# A minibinder against an Acidobacteriota phosphoribosylglycinamide formyltransferase

The starting design, a 64-residue helical minibinder, lay with its first helix across strands and loops of phosphoribosylglycinamide formyltransferase from an Acidobacteriota bacterium.

Target sequence: MSKLQKSEEREERVLAKLREICLALPGAREVRTWGHPTFQAGKKSFAVLEQYNGHLCICFKATLALQQLLIEDPRFFKSPYIGHQGWVSLIADRRPNWKEVQRLVRESHSLVSLFKPRSRMA

Starting design: ELSEEQKHFLARLRIALQNNDDDEDSDETPEDVARKVLQDAIENTDNPELIRFAFRYYKKRFLQ

Folding the sequences together gives this model.
Amino acid sequence: MSKLQKSEEREERVLAKLREICLALPGAREVRTWGHPTFQAGKKSFAVLEQYNGHLCICFKATLALQQLLIEDPRFFKSPYIGHQGWVSLIADRRPNWKEVQRLVRESHSLVSLFKPRSRMA
Amino acid sequence: ELSEEQKHFLARLRIALQNNDDDEDSDETPEDVARKVLQDAIENTDNPELIRFAFRYYKKRFLQ
Repeated sequence: MSKLQKSEEREERVLAKLREICLALPGAREVRTWGHPTFQAGKKSFAVLEQYNGHLCICFKATLALQQLLIEDPRFFKSPYIGHQGWVSLIADRRPNWKEVQRLVRESHSLVSLFKPRSRMA
Repeated sequence: ELSEEQKHFLARLRIALQNNDDDEDSDETPEDVARKVLQDAIENTDNPELIRFAFRYYKKRFLQ
């Protein structure tokens, strides 16, 4: 089995697990954003699977406070271009801790799904 | 023809814009969001061609 074939199989396994986690969440659906598997609650994205700088990465939204804590661990880094919005990338080249991923993705989904009634501020 | 990094930038910009558009608590315009995405690229990438592309895209979309 070629190295390219093994890389594609890893990505497929990670995507399958990520689908299992994401699509179990209320209102979640999968789309493609410029070819990248993207998971949305309504119109808001809460998780993305992508290749970046030669790494397979699981990307999710966090609060800015949680982002600052997570990136002290070298497995995590601020997501390029959108890190200012709390996005974090987790390197998934080796098998990730799926319990950890589930907790982080669930929190990301919660963050983008919060309802805040506008009329209270009239 | 777009490079892989240019496509990645556009994918991330689309995510930021879509999330902001659907955020009832946001007081940022689409231009504000895009400016911050461009600023992040300028500050955190060492790719002059990407920065020129991102700035040109921003100008074409928001400053015409």

Binder helix 1 ran from target W34 to K43 and K44, while all three helices met target Y81. All structures and binding effects described here were computed, with none measured in the laboratory. Each mutant carried two binder edits and was compared with the parent sequence, the best design up to that point.

## The helical face and the loop after helix 1

The first mutant combined A11->H and D40->Y. A11 had rested on target T33 and W34, while D40 lay against target Y81 and hydrogen-bonded to its backbone. The result was a large predicted loss. No reliable pose emerged, so the cause could not be located.

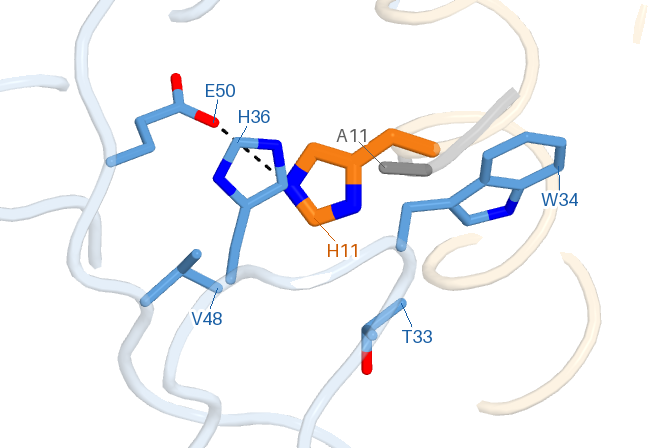
A11->H near target T33, W34 and H36, with the old side chain gray, the new one orange and target residues blue. In every panel, a dashed line is a polar contact in that particular model; only those that persist from model to model count as bonds in the text.

L2->M and K7->D replaced two residues touching target W34. Predicted affinity fell. M2 made no stable contact, D7 only grazed the ring, and binder A11 and R14 left target T33, suggesting a looser helix start.

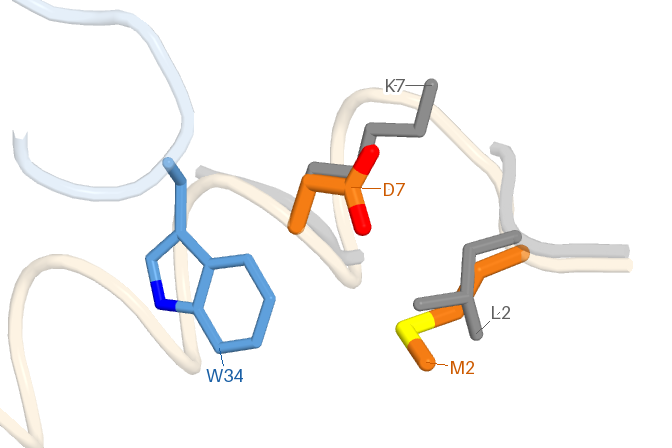
K7->D and L2->M beside target W34.

F9->I and K36->Y altered side chains lying on target Y81 and H84, respectively. This mutant came out behind in the prediction. Both contacts persisted and binder E28 hydrogen-bonded to H84, but binder H8, D22 and L50 lost contacts, perhaps through a shift in seating.

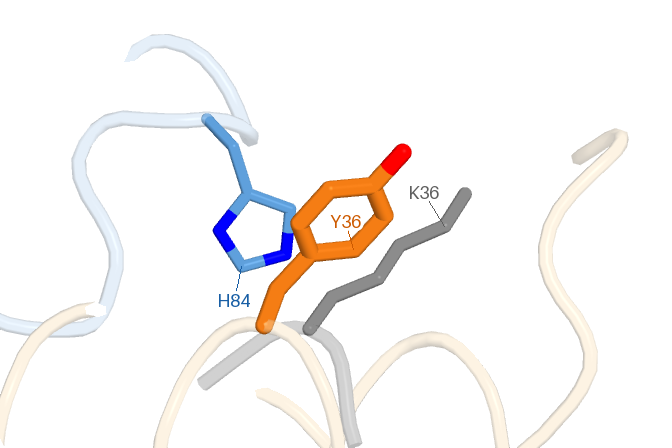
K36->Y beside target H84.

E24->H and V37->Y changed a loop residue touching target K116 and a helix 2 residue against target Y81. The modelled interface deteriorated sharply. Without a dependable pose, crowding by the larger tyrosine remained conjecture.

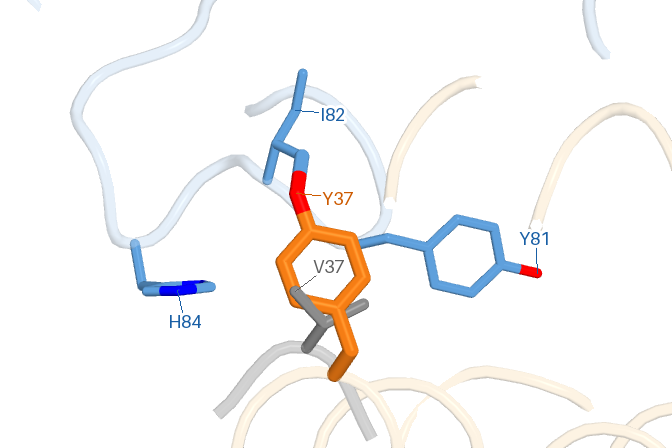
V37->Y near target Y81, I82 and H84.

D22->S came with E24->R. D22 had met target K43 and K44, hydrogen-bonding to the latter through its own backbone, and E24 had touched target K116. The pair was predicted to be tolerated. S22 kept only the packing on K44 and R24 had no steady partner, so neither acid seemed essential.

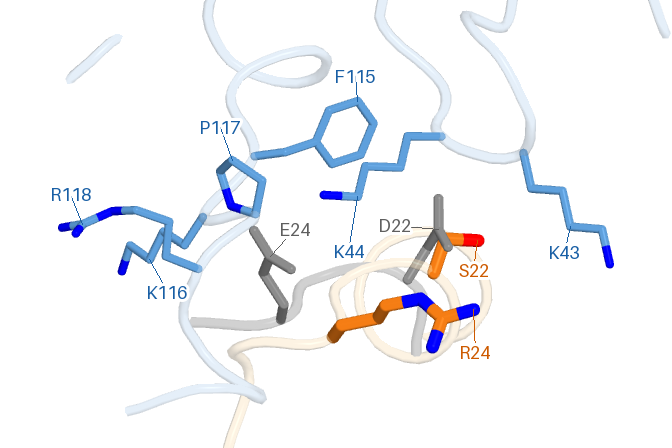
D22->S and E24->R near target K43, K44 and K116.

E24->A and A41->V edited positions contacting target K116 and Y81, respectively. A predicted loss followed. A24 let go, and although V41 stayed on Y81, binder F9 left that ring and D22 left target K43. The branched valine may have displaced its neighbours.

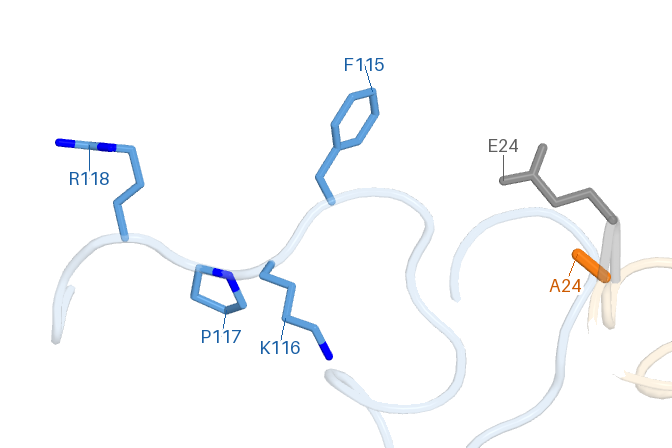
E24->A near target K116, P117 and R118.

R14->E and D25->K reversed two charges, one against target T33 and one just brushing target K116. Predicted affinity was essentially unchanged. E14 still reached T33 and K25 made no lasting contact, suggesting little dependence on either charge.

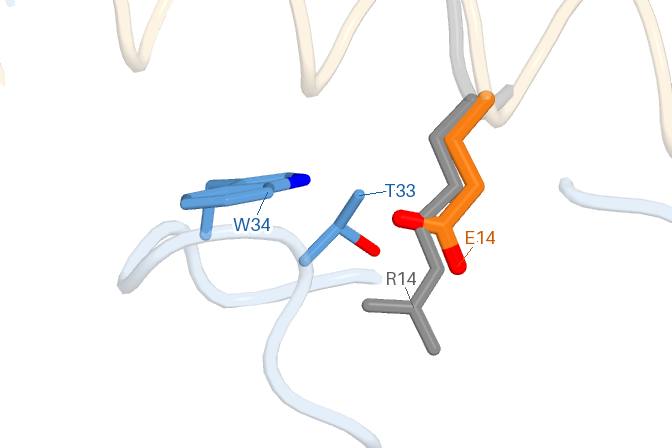
R14->E beside target T33 and W34.

A11->N and D40->I revisited the alanine on target T33 and W34 and the aspartate bonded to the target Y81 backbone. They were predicted to be highly damaging. No trustworthy pose was obtained; isoleucine cannot make a side-chain hydrogen bond, but either edit could have been responsible.

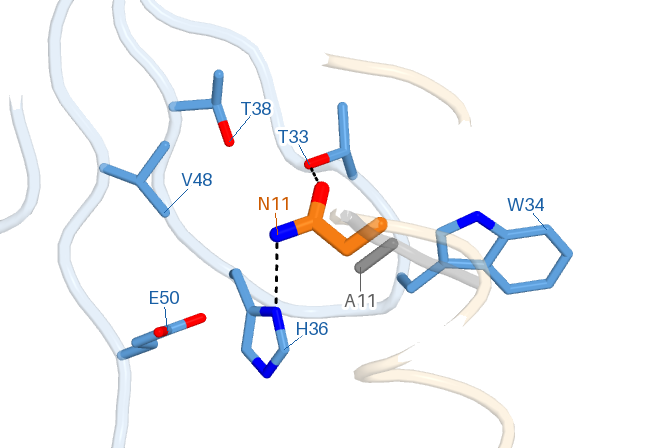
A11->N near target T33, W34 and H36.

## Around target E50, Y81 and H84

R12->M was paired with R14->E. R12 had formed a salt bridge with target E50, hydrogen-bonded to the target P80 backbone and lain along target Y81 and I82; R14 had touched target T33. A large predicted gain made this the parent sequence. M12 retained only the nonpolar contacts, E14 stayed on T33, and binder A11 reached target H36 as K7 left target W34. Methionine may have suited this hydrophobic patch by avoiding a partly buried charge. The earlier neutral mutant containing R14->E pointed toward position 12, although neither edit was tested alone.

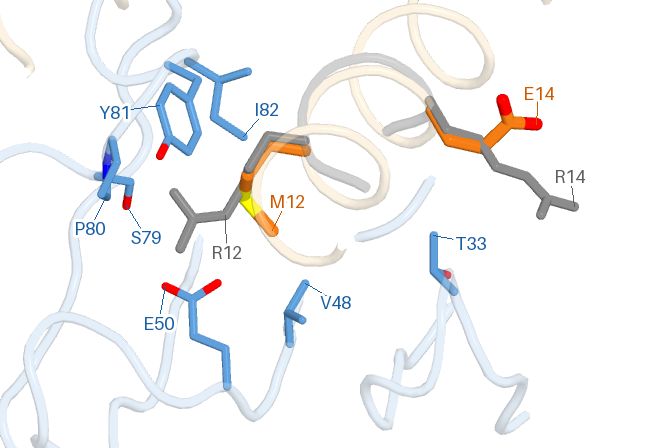
R12->M and R14->E with target T33, E50, Y81 and I82.

E5->S and V37->Y replaced a residue grazing target Y81 and one seated against it. Predicted affinity fell steeply. S5 had no stable partner and Y37 reached target Y81 and I82, while binder D40 lost a hydrogen bond to target H84 present in the parent sequence. Both Y37 mutants thus hinted at a poor fit for the ring.

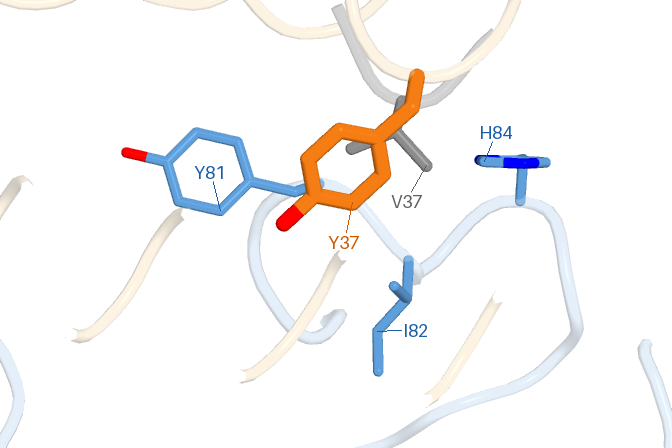
V37->Y beside target Y81, I82 and H84.

D25->Q and V33->D followed. In the parent sequence, D25 formed a salt bridge with target R118, and V33 skimmed target Q85. The modelled interface deteriorated. D33 hydrogen-bonded to target H84 and Q85, but Q25 disengaged, binder D40 lost its H84 bond and binder N19 left target K44. The new bonds apparently did not compensate.

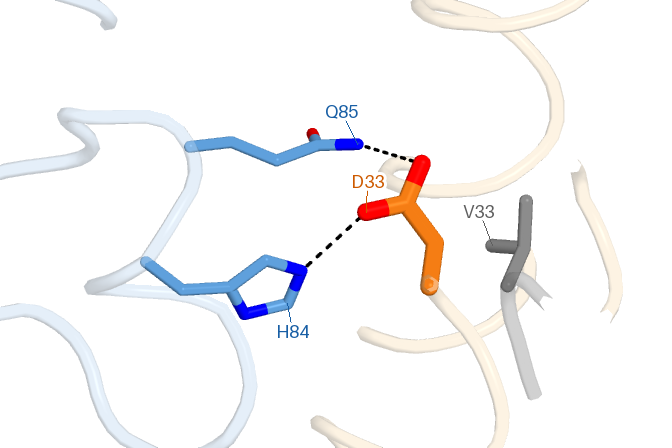
V33->D beside target H84 and Q85.

H8->F accompanied K36->Y. H8 had hydrogen-bonded to target E50 and nestled against target Y52, P80 and Y81; K36 had lain on target H84. The pair was predicted to be damaging. F8 kept the packing but could not hydrogen-bond, Y36 scarcely reached H84, and binder V37 left Y81, any of which might have contributed.

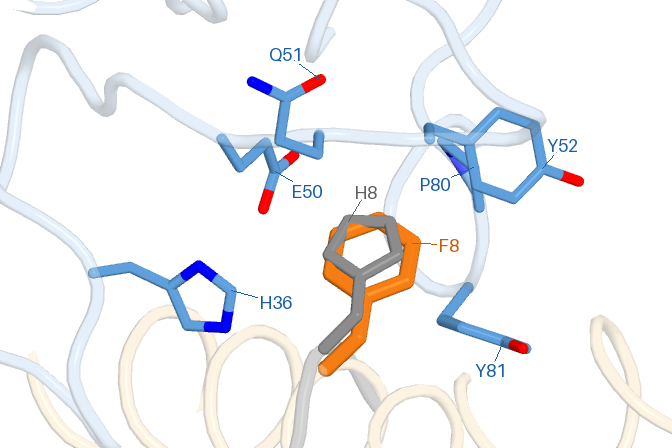
H8->F among target E50, Y52, P80 and Y81.

E5->D and D40->K altered the marginal contact with target Y81 and the aspartate bonded to its backbone and to target H84. The mutant fell behind in the prediction. D5 lost touch, K40 lay on both residues without either hydrogen bond, and binder V37 left Y81. As in the other position 40 mutants, losing the aspartate plausibly mattered.

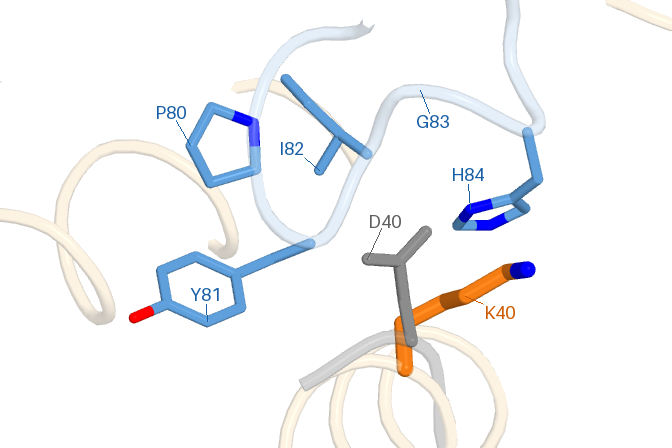
D40->K near target Y81, G83 and H84.

A11->M and E14->H changed two residues on target T33, with A11 also touching target H36. Predicted affinity held about level. H14 stayed on T33, and M11 additionally reached target W34, V48 and E50. Position 11 therefore appeared to have room for a flexible side chain, though the wider contact brought no net benefit.

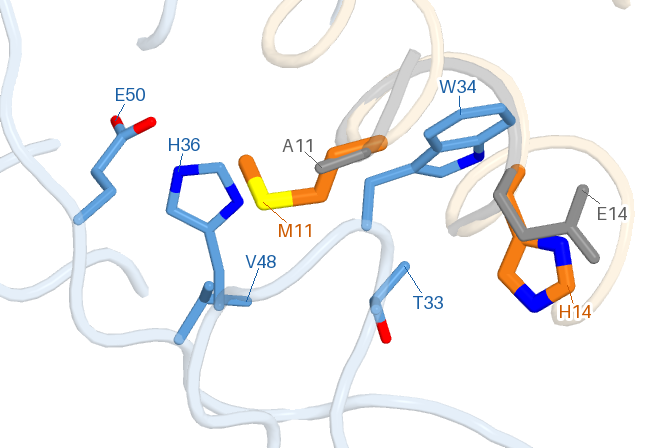
A11->M and E14->H near target T33, W34, H36, V48 and E50.

E5->F and D25->E replaced the residue skimming target Y81 and the partner of target R118. The prediction showed no appreciable change. F5 remained marginal and E25 lost the salt bridge, which therefore seemed dispensable.

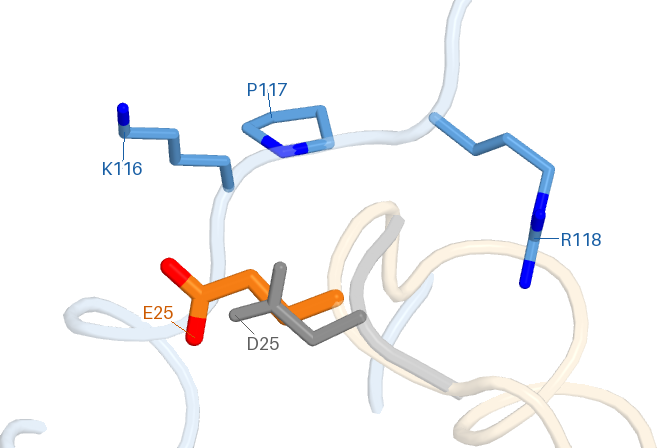
D25->E near target K116, P117 and R118.

F9->H and M12->V edited two residues on target Y81, with M12 also meeting target I82. The predicted loss was large. H9 disengaged; V12 kept both partners, but binder H8 lost packing on target E50 and P80, and A11 left target H36. A more polar ring and a shorter side chain may have left this patch underfilled.

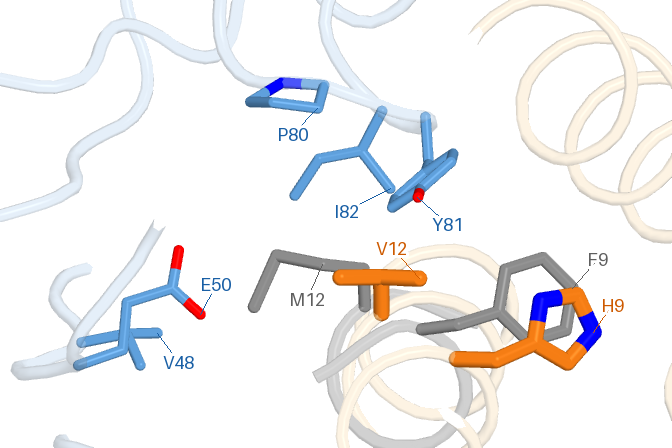
M12->V and F9->H near target E50, P80, Y81 and I82.

E24->M and V37->Q changed a loop residue by then free of steady contact and the valine on target Y81. The modelled interface deteriorated markedly. M24 brushed target K116 and S119, and Q37 still met Y81. The contacts offered little explanation, but glutamine, like tyrosine, is larger and more polar than valine.

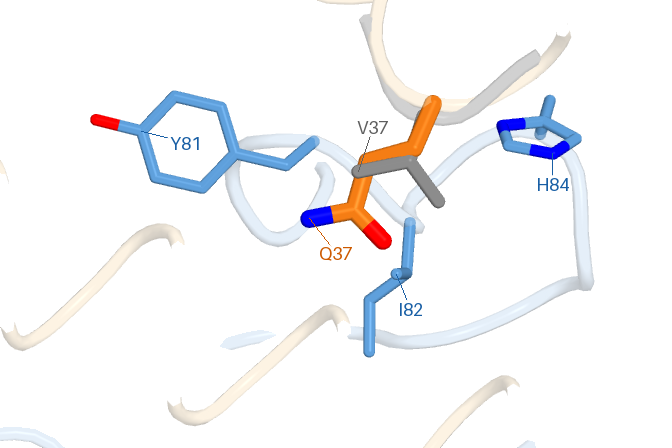
V37->Q near target Y81, I82 and H84.

## The end and middle of helix 1

L17->V and D22->Y replaced a leucine with no stable target contact and the aspartate against target K43 and K44. Predicted affinity rose, and the mutant became the parent sequence. V17 stayed clear, while Y22 met both lysines and restored the backbone hydrogen bond to K44. Binder Q18 switched its hydrogen bond from target Q40 to the K43 backbone. An aromatic ring can lie well along lysine chains, but the two edits were not separated.

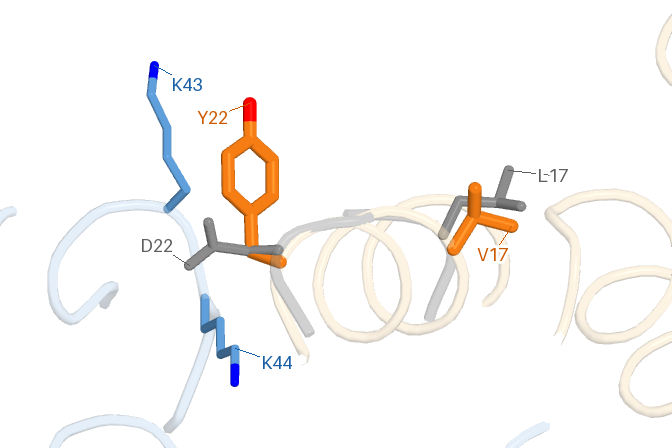
D22->Y and L17->V with target K43 and K44.

M12->W and Y22->W enlarged the residues on target Y81 and I82 and on target K43 and K44, respectively. The mutant came out behind in the prediction. W12 extended to target V48, C59, S79 and W87 and hydrogen-bonded to target E50. However, W22 lacked the backbone bond to K44, binder A11 left target H36 and binder V37 left Y81. The added bulk may have disturbed the seating.

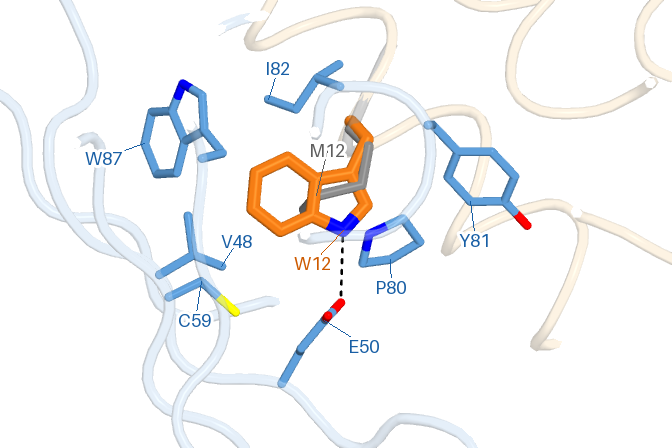
M12->W among target V48, E50, C59, Y81, I82 and W87.

## The interface as a whole

The best design carried R12->M, R14->E, L17->V and D22->Y. It came out far ahead of the start in the prediction, with a confidently modelled interface.

Final design: ELSEEQKHFLAMLEIAVQNNDYDEDSDETPEDVARKVLQDAIENTDNPELIRFAFRYYKKRFLQ

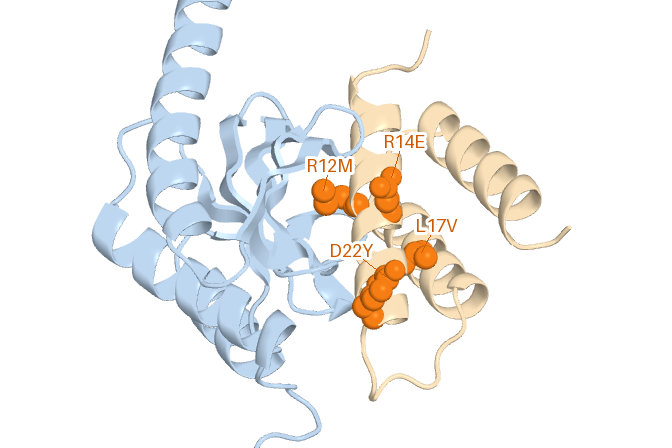
The final complex, with the target pale blue, the binder pale orange and side chains differing from the start as orange spheres.

Although the paired edits left individual effects uncertain, the predictions favored nonpolar packing around target Y81: binder F9, a flexible M12, compact V37 and A41, and L50. Beside this patch, they favored binder H8 hydrogen-bonded to target E50 and binder D40 to the Y81 backbone, with binder K36 on target H84.

Along helix 1, the favored arrangement placed binder L2, L10 and A11 at target W34, binder I15 on target W87, and binder Y22 along target K43 and K44, with Q18 and N19 bonding to nearby target backbone. Binder positions 5, 14, 24 and 25 tolerated some substitutions.

The predictions argued against larger or polar residues at binder position 37, replacing D40, valine or tryptophan at 12, and tyrosine at 36. Extra contacts or salt bridges did not by themselves raise predicted affinity.